Scientist: The target is a CIA30 family protein from Tenacibaculum, possibly a single domain of it: MKWLLILSFLMFLNDEIIIFDKDNNAQRWYIVNDTVMGGISSSSVKINEKGRLAFSGRVSTENNGGFAMTRMPIDINLSKQHSKIILRVKGDGKQYQLRLKSNESQRYSYVQVFRTNTQEQEIILPLTGFYPAFRGRKLNFGNFSANQIKEVAILIGNKKDEDFSLEIIKIAIQ

The starting design is a 77-residue minibinder: NDDDVDEDALYQDIEIAYHDLQRELEKDTGVSISGSGSEGAIRIIEEAMQSDNPKIRALLAELLDLLEDLIEVLRRQ

Here is the predicted structure of the unmutated complex.
Amino acid sequence: MKWLLILSFLMFLNDEIIIFDKDNNAQRWYIVNDTVMGGISSSSVKINEKGRLAFSGRVSTENNGGFAMTRMPIDINLSKQHSKIILRVKGDGKQYQLRLKSNESQRYSYVQVFRTNTQEQEIILPLTGFYPAFRGRKLNFGNFSANQIKEVAILIGNKKDEDFSLEIIKIAIQ
Amino acid sequence: NDDDVDEDALYQDIEIAYHDLQRELEKDTGVSISGSGSEGAIRIIEEAMQSDNPKIRALLAELLDLLEDLIEVLRRQ
Repeated sequence: MKWLLILSFLMFLNDEIIIFDKDNNAQRWYIVNDTVMGGISSSSVKINEKGRLAFSGRVSTENNGGFAMTRMPIDINLSKQHSKIILRVKGDGKQYQLRLKSNESQRYSYVQVFRTNTQEQEIILPLTGFYPAFRGRKLNFGNFSANQIKEVAILIGNKKDEDFSLEIIKIAIQ
Repeated sequence: NDDDVDEDALYQDIEIAYHDLQRELEKDTGVSISGSGSEGAIRIIEEAMQSDNPKIRALLAELLDLLEDLIEVLRRQ
């Protein structure tokens, strides 16, 4: 009895949803480029030899471009105990956005900016820190409070020309 | 208010809207729509204008609203 209660309590403390890691990486990530309006940024997304998501390329601000983005449809249900996204990454010292949608028909995105260093690092993003954005502006309603996530995306767009290289090791919800 | 709009973020939203419309059109028709730059954008809009799918019509209307927002932002400069 005591050992079963202790084991159950320890398992409860590890209530984690894995969106991406080396063992959960089969779902395809899609590129959204800036070329429809004439931009010339380029990027690629792939799973590397270590099972990490390698998102890399060059952002150019020429021809009204200036971003690179990758996105993945997901189907995640949240409980009341889930409060934050845990990112484990190896970055390049640059700034990125993590973007969420709470349903497939949602037009706006919930956005949180994060900055990387050049080492493996863990970044904690509270769910309540994701603000709604659309039409070139922050919207005037509340931050993320939904009980589901239907899309995750990563965007780089820092208003300058730059090469970028980001490895995503893990995306999880705790 | 003019300072509410980040022009680069508006371009991003326009690109995302094209991608969403293109993807929904491909699901509806079963055919990839290809083309580069403005040619691709025109084909996406033309195909969407031919559709009677309410979801595609709504996405097109939103894309046109975003383009109108961009035109207004550029006119003020």

Where does it sit?

Colleague: Its first and third helices cover a target surface that mixes hydrophobic Val36, Met37, Phe67 and Phe134 with basic Arg71, Arg107, Arg135 and Lys159. All structures and outcomes here are computed predictions, not experimental findings.

Scientist: How do you rate the binder mutations p.Tyr11Arg/p.Gln12Arg/p.Glu15Asp?

Colleague: Beneficial, by prediction, so this variant becomes the reference we build on. In helix 1, Arg11 keeps target Asn64 but loses Met37, while Arg12 still lies against target Phe67 and Leu155, despite nearby positive Arg99. The shorter Asp15 preserves hydrogen bonds to the target's Val36 and Met37 backbone. These contacts don't clearly explain the gain.

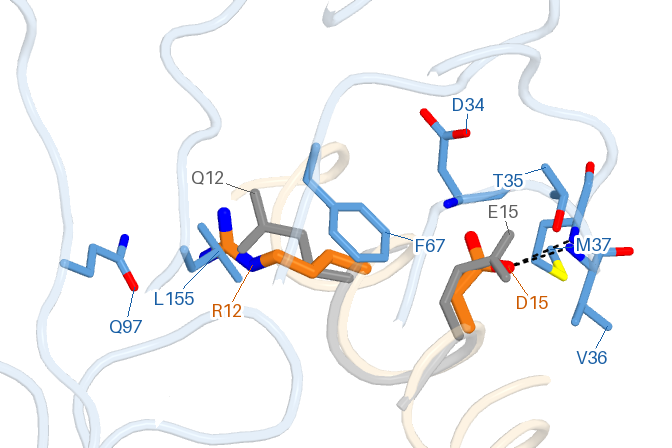
Mutations p.Glu15Asp/p.Gln12Arg near target Val36, Met37 and Phe67, with old side chains gray, new ones orange and target residues blue. In every panel, a dashed line is a polar contact in that particular model; some don't hold up in repeat predictions, and the text doesn't count them.

Scientist: Would p.Arg11Tyr/p.Asp13Tyr/p.Leu59Trp strengthen the grip?

Colleague: No, the predicted grip is far weaker. Tyr11 regains target Met37, and Trp59 shifts from target Arg107 to Ser105. Tyr13 bonds to target Arg99 but gives up aspartate's hydrogen bonds to the Arg135 and Gly136 backbone. Binder Val5, Asp6 and Ala9 also leave that glycine, suggesting a disrupted anchor.

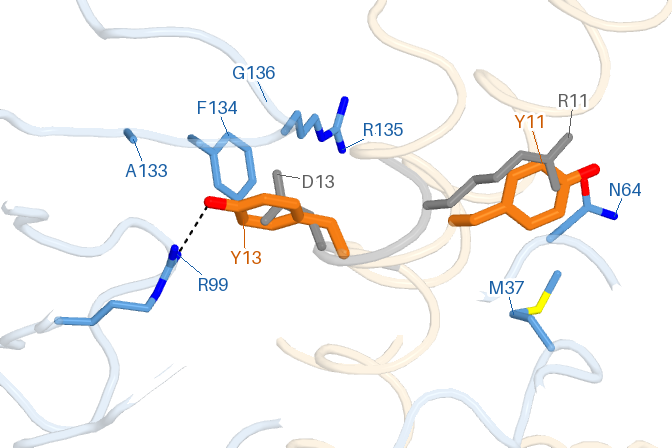
Mutations p.Asp13Tyr/p.Arg11Tyr near target Met37, Arg99, Arg135 and Gly136.

Scientist: Is the binder improved by p.His19Gln?

Colleague: It appears not; the prediction hardly changes, and His19 stays. Both side chains touch target Val32 and Val36 and hydrogen-bond to the Asn33 backbone, so glutamine seems to do the same job in helix 1.

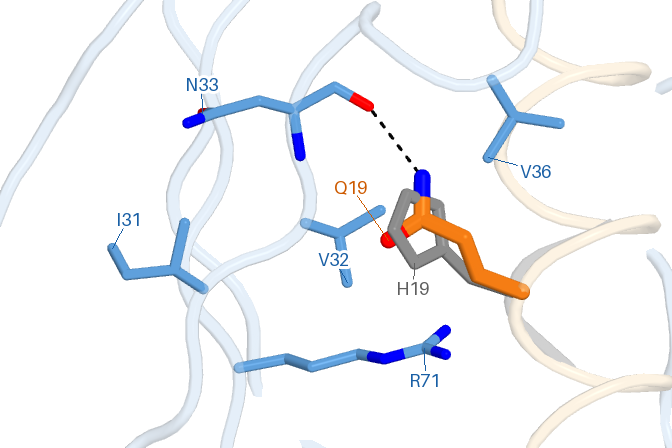
Mutation p.His19Gln beside target Val32, Asn33 and Val36.

Scientist: Will the target be bound less tightly after p.Gly40Leu?

Colleague: No, more tightly in the model, making this the reference. Gly40 in helix 2 has no stable target contact, whereas leucine reaches target Val36, probably burying more hydrophobic surface.

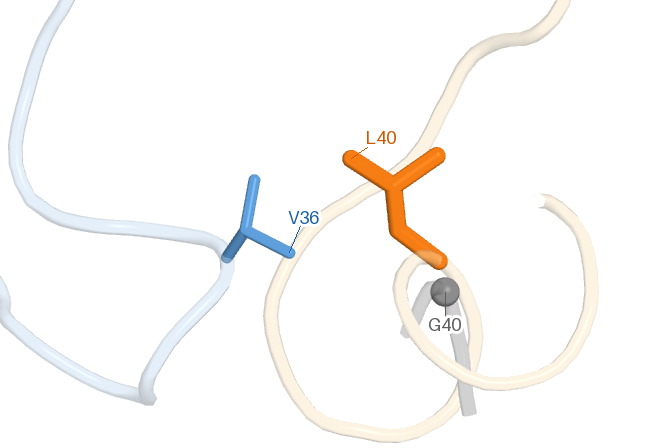
Mutation p.Gly40Leu beside target Val36.

Scientist: Describe the change in predicted affinity from p.Ala9Leu/p.Glu62Asp.

Colleague: It holds steady, and the reference stands. Leu9 rests on target Gly136 as alanine does. In helix 3, the shorter Asp62 loses target Phe134 but retains the salt bridge to Arg107, which may matter more.

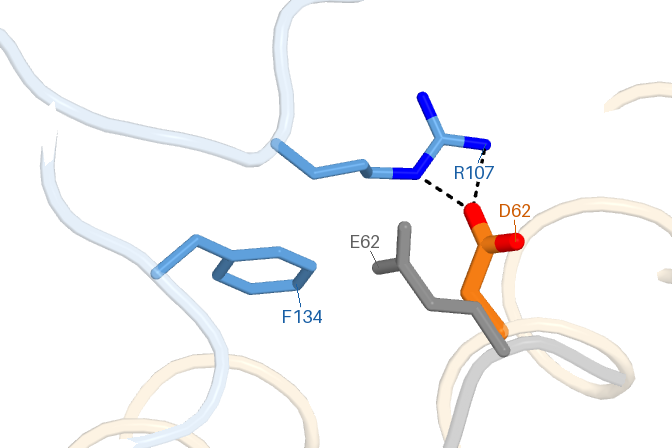
Mutation p.Glu62Asp beside target Arg107 and Phe134.

Scientist: How do you rate p.Leu10Lys/p.Asp13Asn/p.Leu40Arg?

Colleague: Very harmful, by prediction. The variant cannot be placed reliably, so its contacts are unknown. In the reference, the two leucines touch target Arg135 and Val36, and binder Asp13 holds the target backbone. Replacing them adds positive charge against a basic site, a plausible problem.

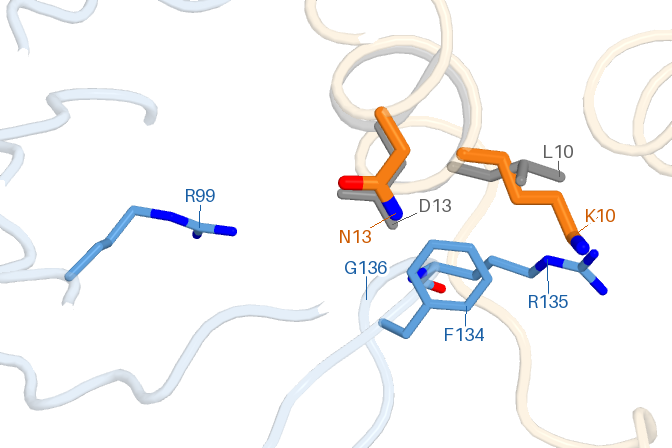
Mutations p.Asp13Asn/p.Leu10Lys with target Phe134, Arg135 and Gly136.

Scientist: Would p.Arg12Phe/p.Leu40Ile/p.Glu62Asp tighten the hold?

Colleague: No, modelled binding is much weaker. Phe12 keeps target Phe67 but trades Leu155 for Gly66 and Gly157. Ile40, branched nearer its backbone, loses target Val36, and binder Gly37 loses a backbone hydrogen bond to target Thr35. This time Asp62 touches target Arg107 without a salt bridge. Any of these losses could contribute.

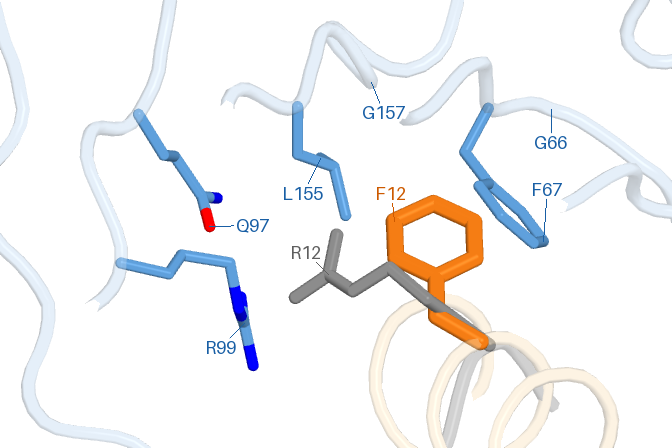
Mutation p.Arg12Phe near target Gly66, Phe67, Leu155 and Gly157.

Scientist: Is the design improved by p.Asp8Arg/p.Arg12Phe/p.Glu62Tyr?

Colleague: It appears not; predicted binding worsens sharply. Arg8 bonds to the target's Thr61 and Gly65 backbone, and Phe12 keeps target Phe67 and Leu155. However, binder positions 6 and 8 lose their salt bridges to target Lys159, as position 62 does with target Arg107. The lost charge pairs probably outweigh the new contacts.

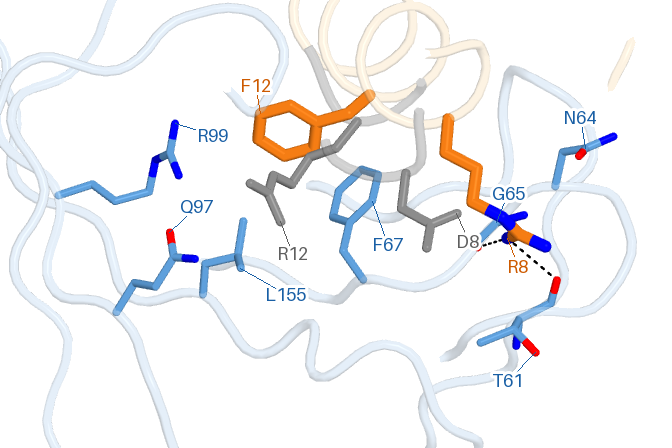
Mutations p.Arg12Phe/p.Asp8Arg near target Thr61, Gly65, Phe67 and Leu155.

Scientist: Will the target be held less tightly after p.Asp15His/p.Ser38Asp?

Colleague: Yes, that is the prediction. His15 hydrogen-bonds to the target backbone at Asp34 instead of Val36 and Met37, while binder position 38 in helix 2 only grazes the target either way. That points toward histidine, though this pair cannot prove it.

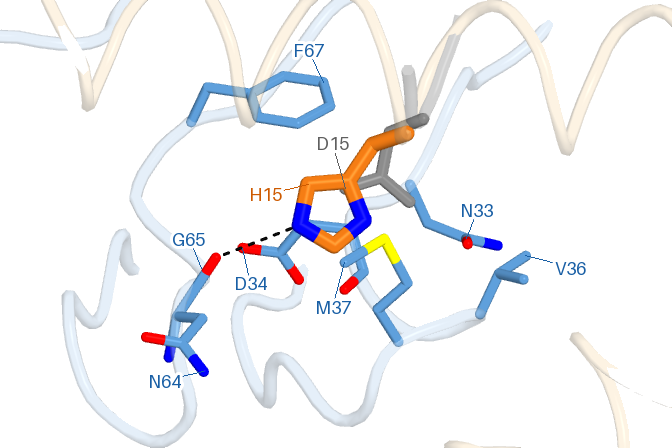
Mutation p.Asp15His beside target Asp34, Val36 and Met37.

Scientist: What happens to predicted affinity with p.Asp15Tyr/p.Ser38Arg?

Colleague: It falls steeply. Arg38 only brushes target Val36. Tyr15 touches more of the target and bonds to its Asn64 backbone, but the bonds to Val36 and Met37 disappear again. Extra packing seems a poor substitute.

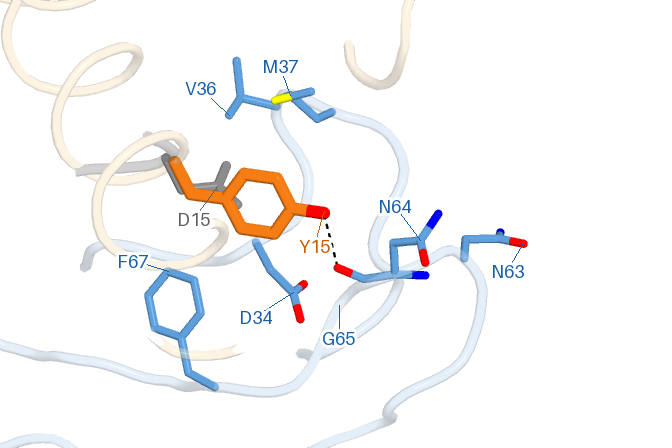
Mutation p.Asp15Tyr near target Val36, Met37, Asn64 and Phe67.

Scientist: Rate p.Ala9Leu on its own.

Colleague: Neutral, by prediction, so Ala9 stays. Either side chain contacts target Gly136. Binder Arg12 and Ile16 gain contacts with target Gly157 and Phe67 respectively, while binder Val5 leaves target Gly136, for no apparent net benefit.

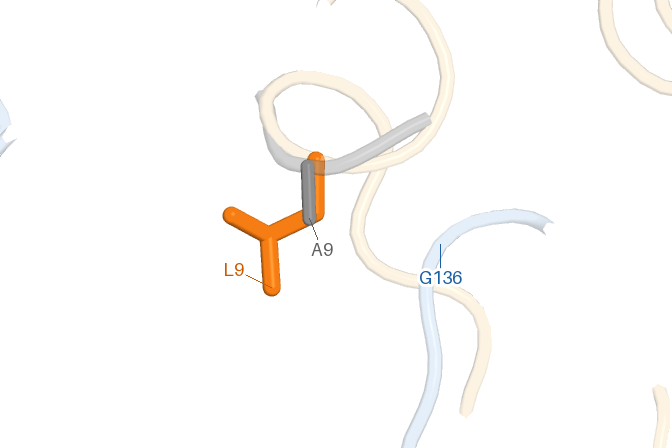
Mutation p.Ala9Leu beside target Gly136.

Scientist: Would p.Ala9Pro/p.Asp15Ser/p.Leu66Val strengthen binding?

Colleague: No, it is expected to weaken greatly. Ser15 keeps only target Phe67, losing the backbone bonds, while Val66 retains target Phe134 and Arg135. Pro9 still touches target Gly136 but may distort helix 1, since binder Asp6 and Asp8 lose their bonds to target Gly136 and Lys159 respectively.

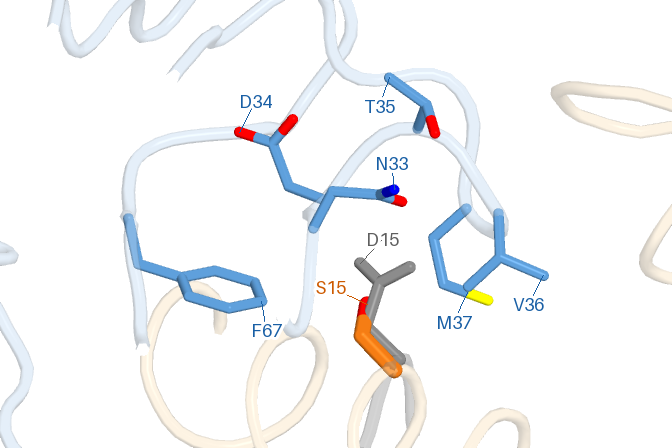
Mutation p.Asp15Ser near target Val36, Met37 and Phe67.

Scientist: Is the binder improved by p.Asp6Tyr?

Colleague: It appears not; computed binding is far worse. In the loop before helix 1, Asp6 pairs with target Lys159 and makes a backbone hydrogen bond to target Gly136. Tyrosine loses both and leans on target Arg137. The acid probably holds this loop in place.

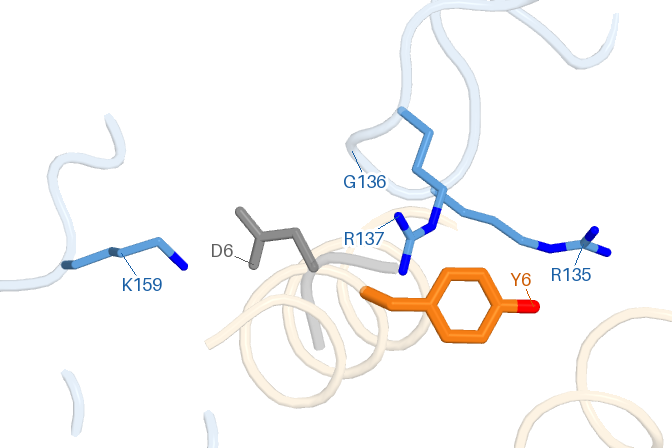
Mutation p.Asp6Tyr near target Gly136, Arg137 and Lys159.

Scientist: Will binding be looser after p.Glu62Arg?

Colleague: Yes, looser in the model. Arg62 bonds to the target's Ser105 backbone, but a like charge replaces the salt bridge to target Arg107. Binder Asp20 and Leu59 also lose that arginine, consistent with repulsion displacing it.

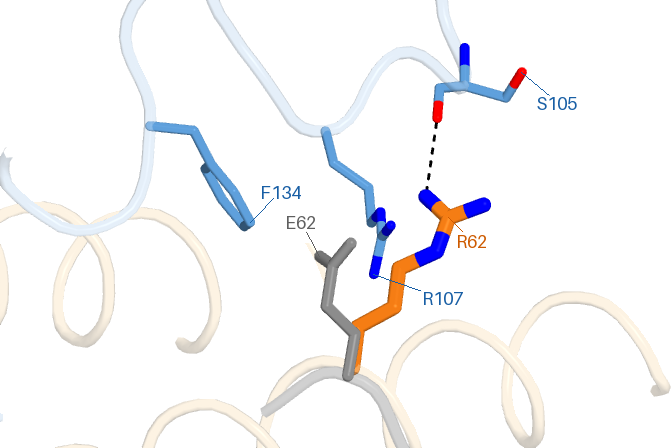
Mutation p.Glu62Arg near target Ser105, Arg107 and Phe134.

Scientist: Describe how predicted affinity responds to p.Ser36His/p.Ala41Gln.

Colleague: It rises, and this variant becomes the reference. Both original residues scarcely reach the target. Binder His36, in the loop before helix 2, now lies against target Thr35 and Gly38 and bonds to the Gly39 backbone. Binder Gln41 meets target Val36 and Met37 and bonds to the Val36 backbone. Either or both may help by pairing exposed backbone groups.

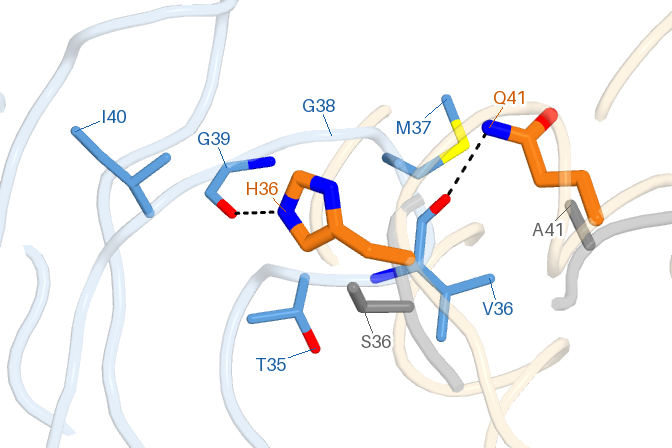
Mutations p.Ser36His/p.Ala41Gln near target Thr35, Val36, Met37, Gly38 and Gly39.

Scientist: How do you rate p.Asp15His alone?

Colleague: Very harmful, by prediction. Histidine again swaps bonds to the target's Val36 and Met37 backbone for Asp34, and binder His19 loses its bond to target Asn33. Aspartate probably caps the exposed amides of the short target helix, a job histidine does poorly.

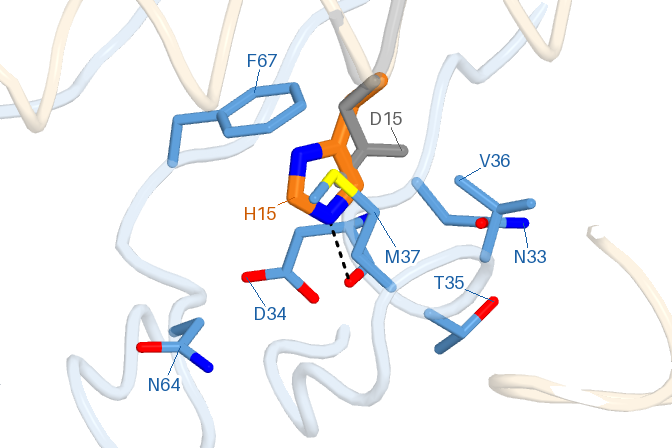
Mutation p.Asp15His near target Asn33, Asp34, Val36 and Met37.

Scientist: Would p.Ala9Met/p.Asp20Leu/p.Asp69Phe strengthen the grip?

Colleague: No, the predicted grip is far weaker, with no trustworthy placement. In the reference, Ala9 touches target Gly136, and binder Asp20 and Asp69 pair with target Arg71 and Arg135. Hydrophobic replacements cannot form those salt bridges, a likely cost.

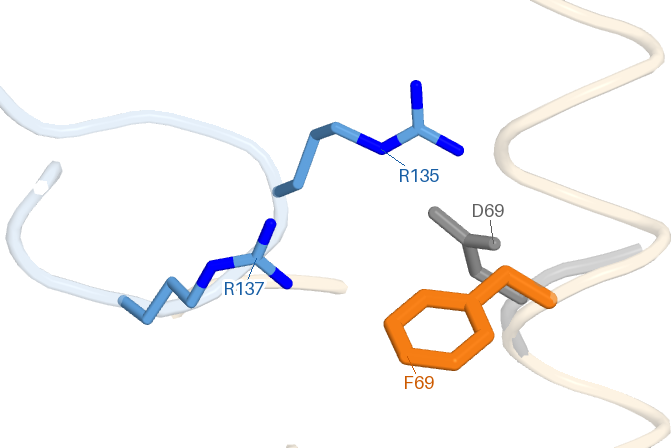
Mutation p.Asp69Phe, laid onto the earlier design's pose, near target Arg135 and Arg137.

Scientist: Which design is best overall?

Colleague: The one carrying p.Tyr11Arg/p.Gln12Arg/p.Glu15Asp/p.Ser36His/p.Gly40Leu/p.Ala41Gln. It is predicted to be far better than the start, with a confidently modelled interface: NDDDVDEDALRRDIDIAYHDLQRELEKDTGVSISGHGSELQIRIIEEAMQSDNPKIRALLAELLDLLEDLIEVLRRQ

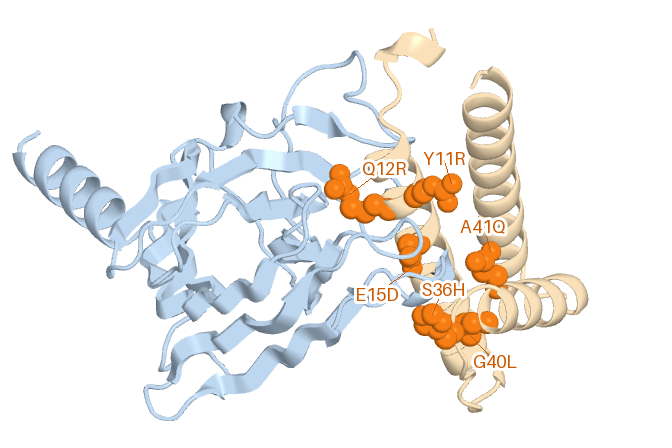
The final complex, with the target pale blue, the binder pale orange and side chains that differ from the start as orange spheres.

Scientist: So what does this target want from a binder?

Colleague: The predictions favor acids facing its basic residues: binder Asp6 and Asp8 at target Lys159, and binder Asp20, Glu62 and Asp69 at target Arg71, Arg107 and Arg135 respectively. They also favor binder Asp13 and Asp15 for bonding to the target backbone. Single mutations support positions 6, 15 and 62; the others rest on combined changes.

Around the target's short helix, they favor hydrophobic leucine at binder position 40 and the hydrogen-bonding pair His36 and Gln41. Binder position 9 tolerates leucine, and position 19 glutamine. They disfavor trading the anchoring acids for aromatic or positive side chains, even when those make new contacts.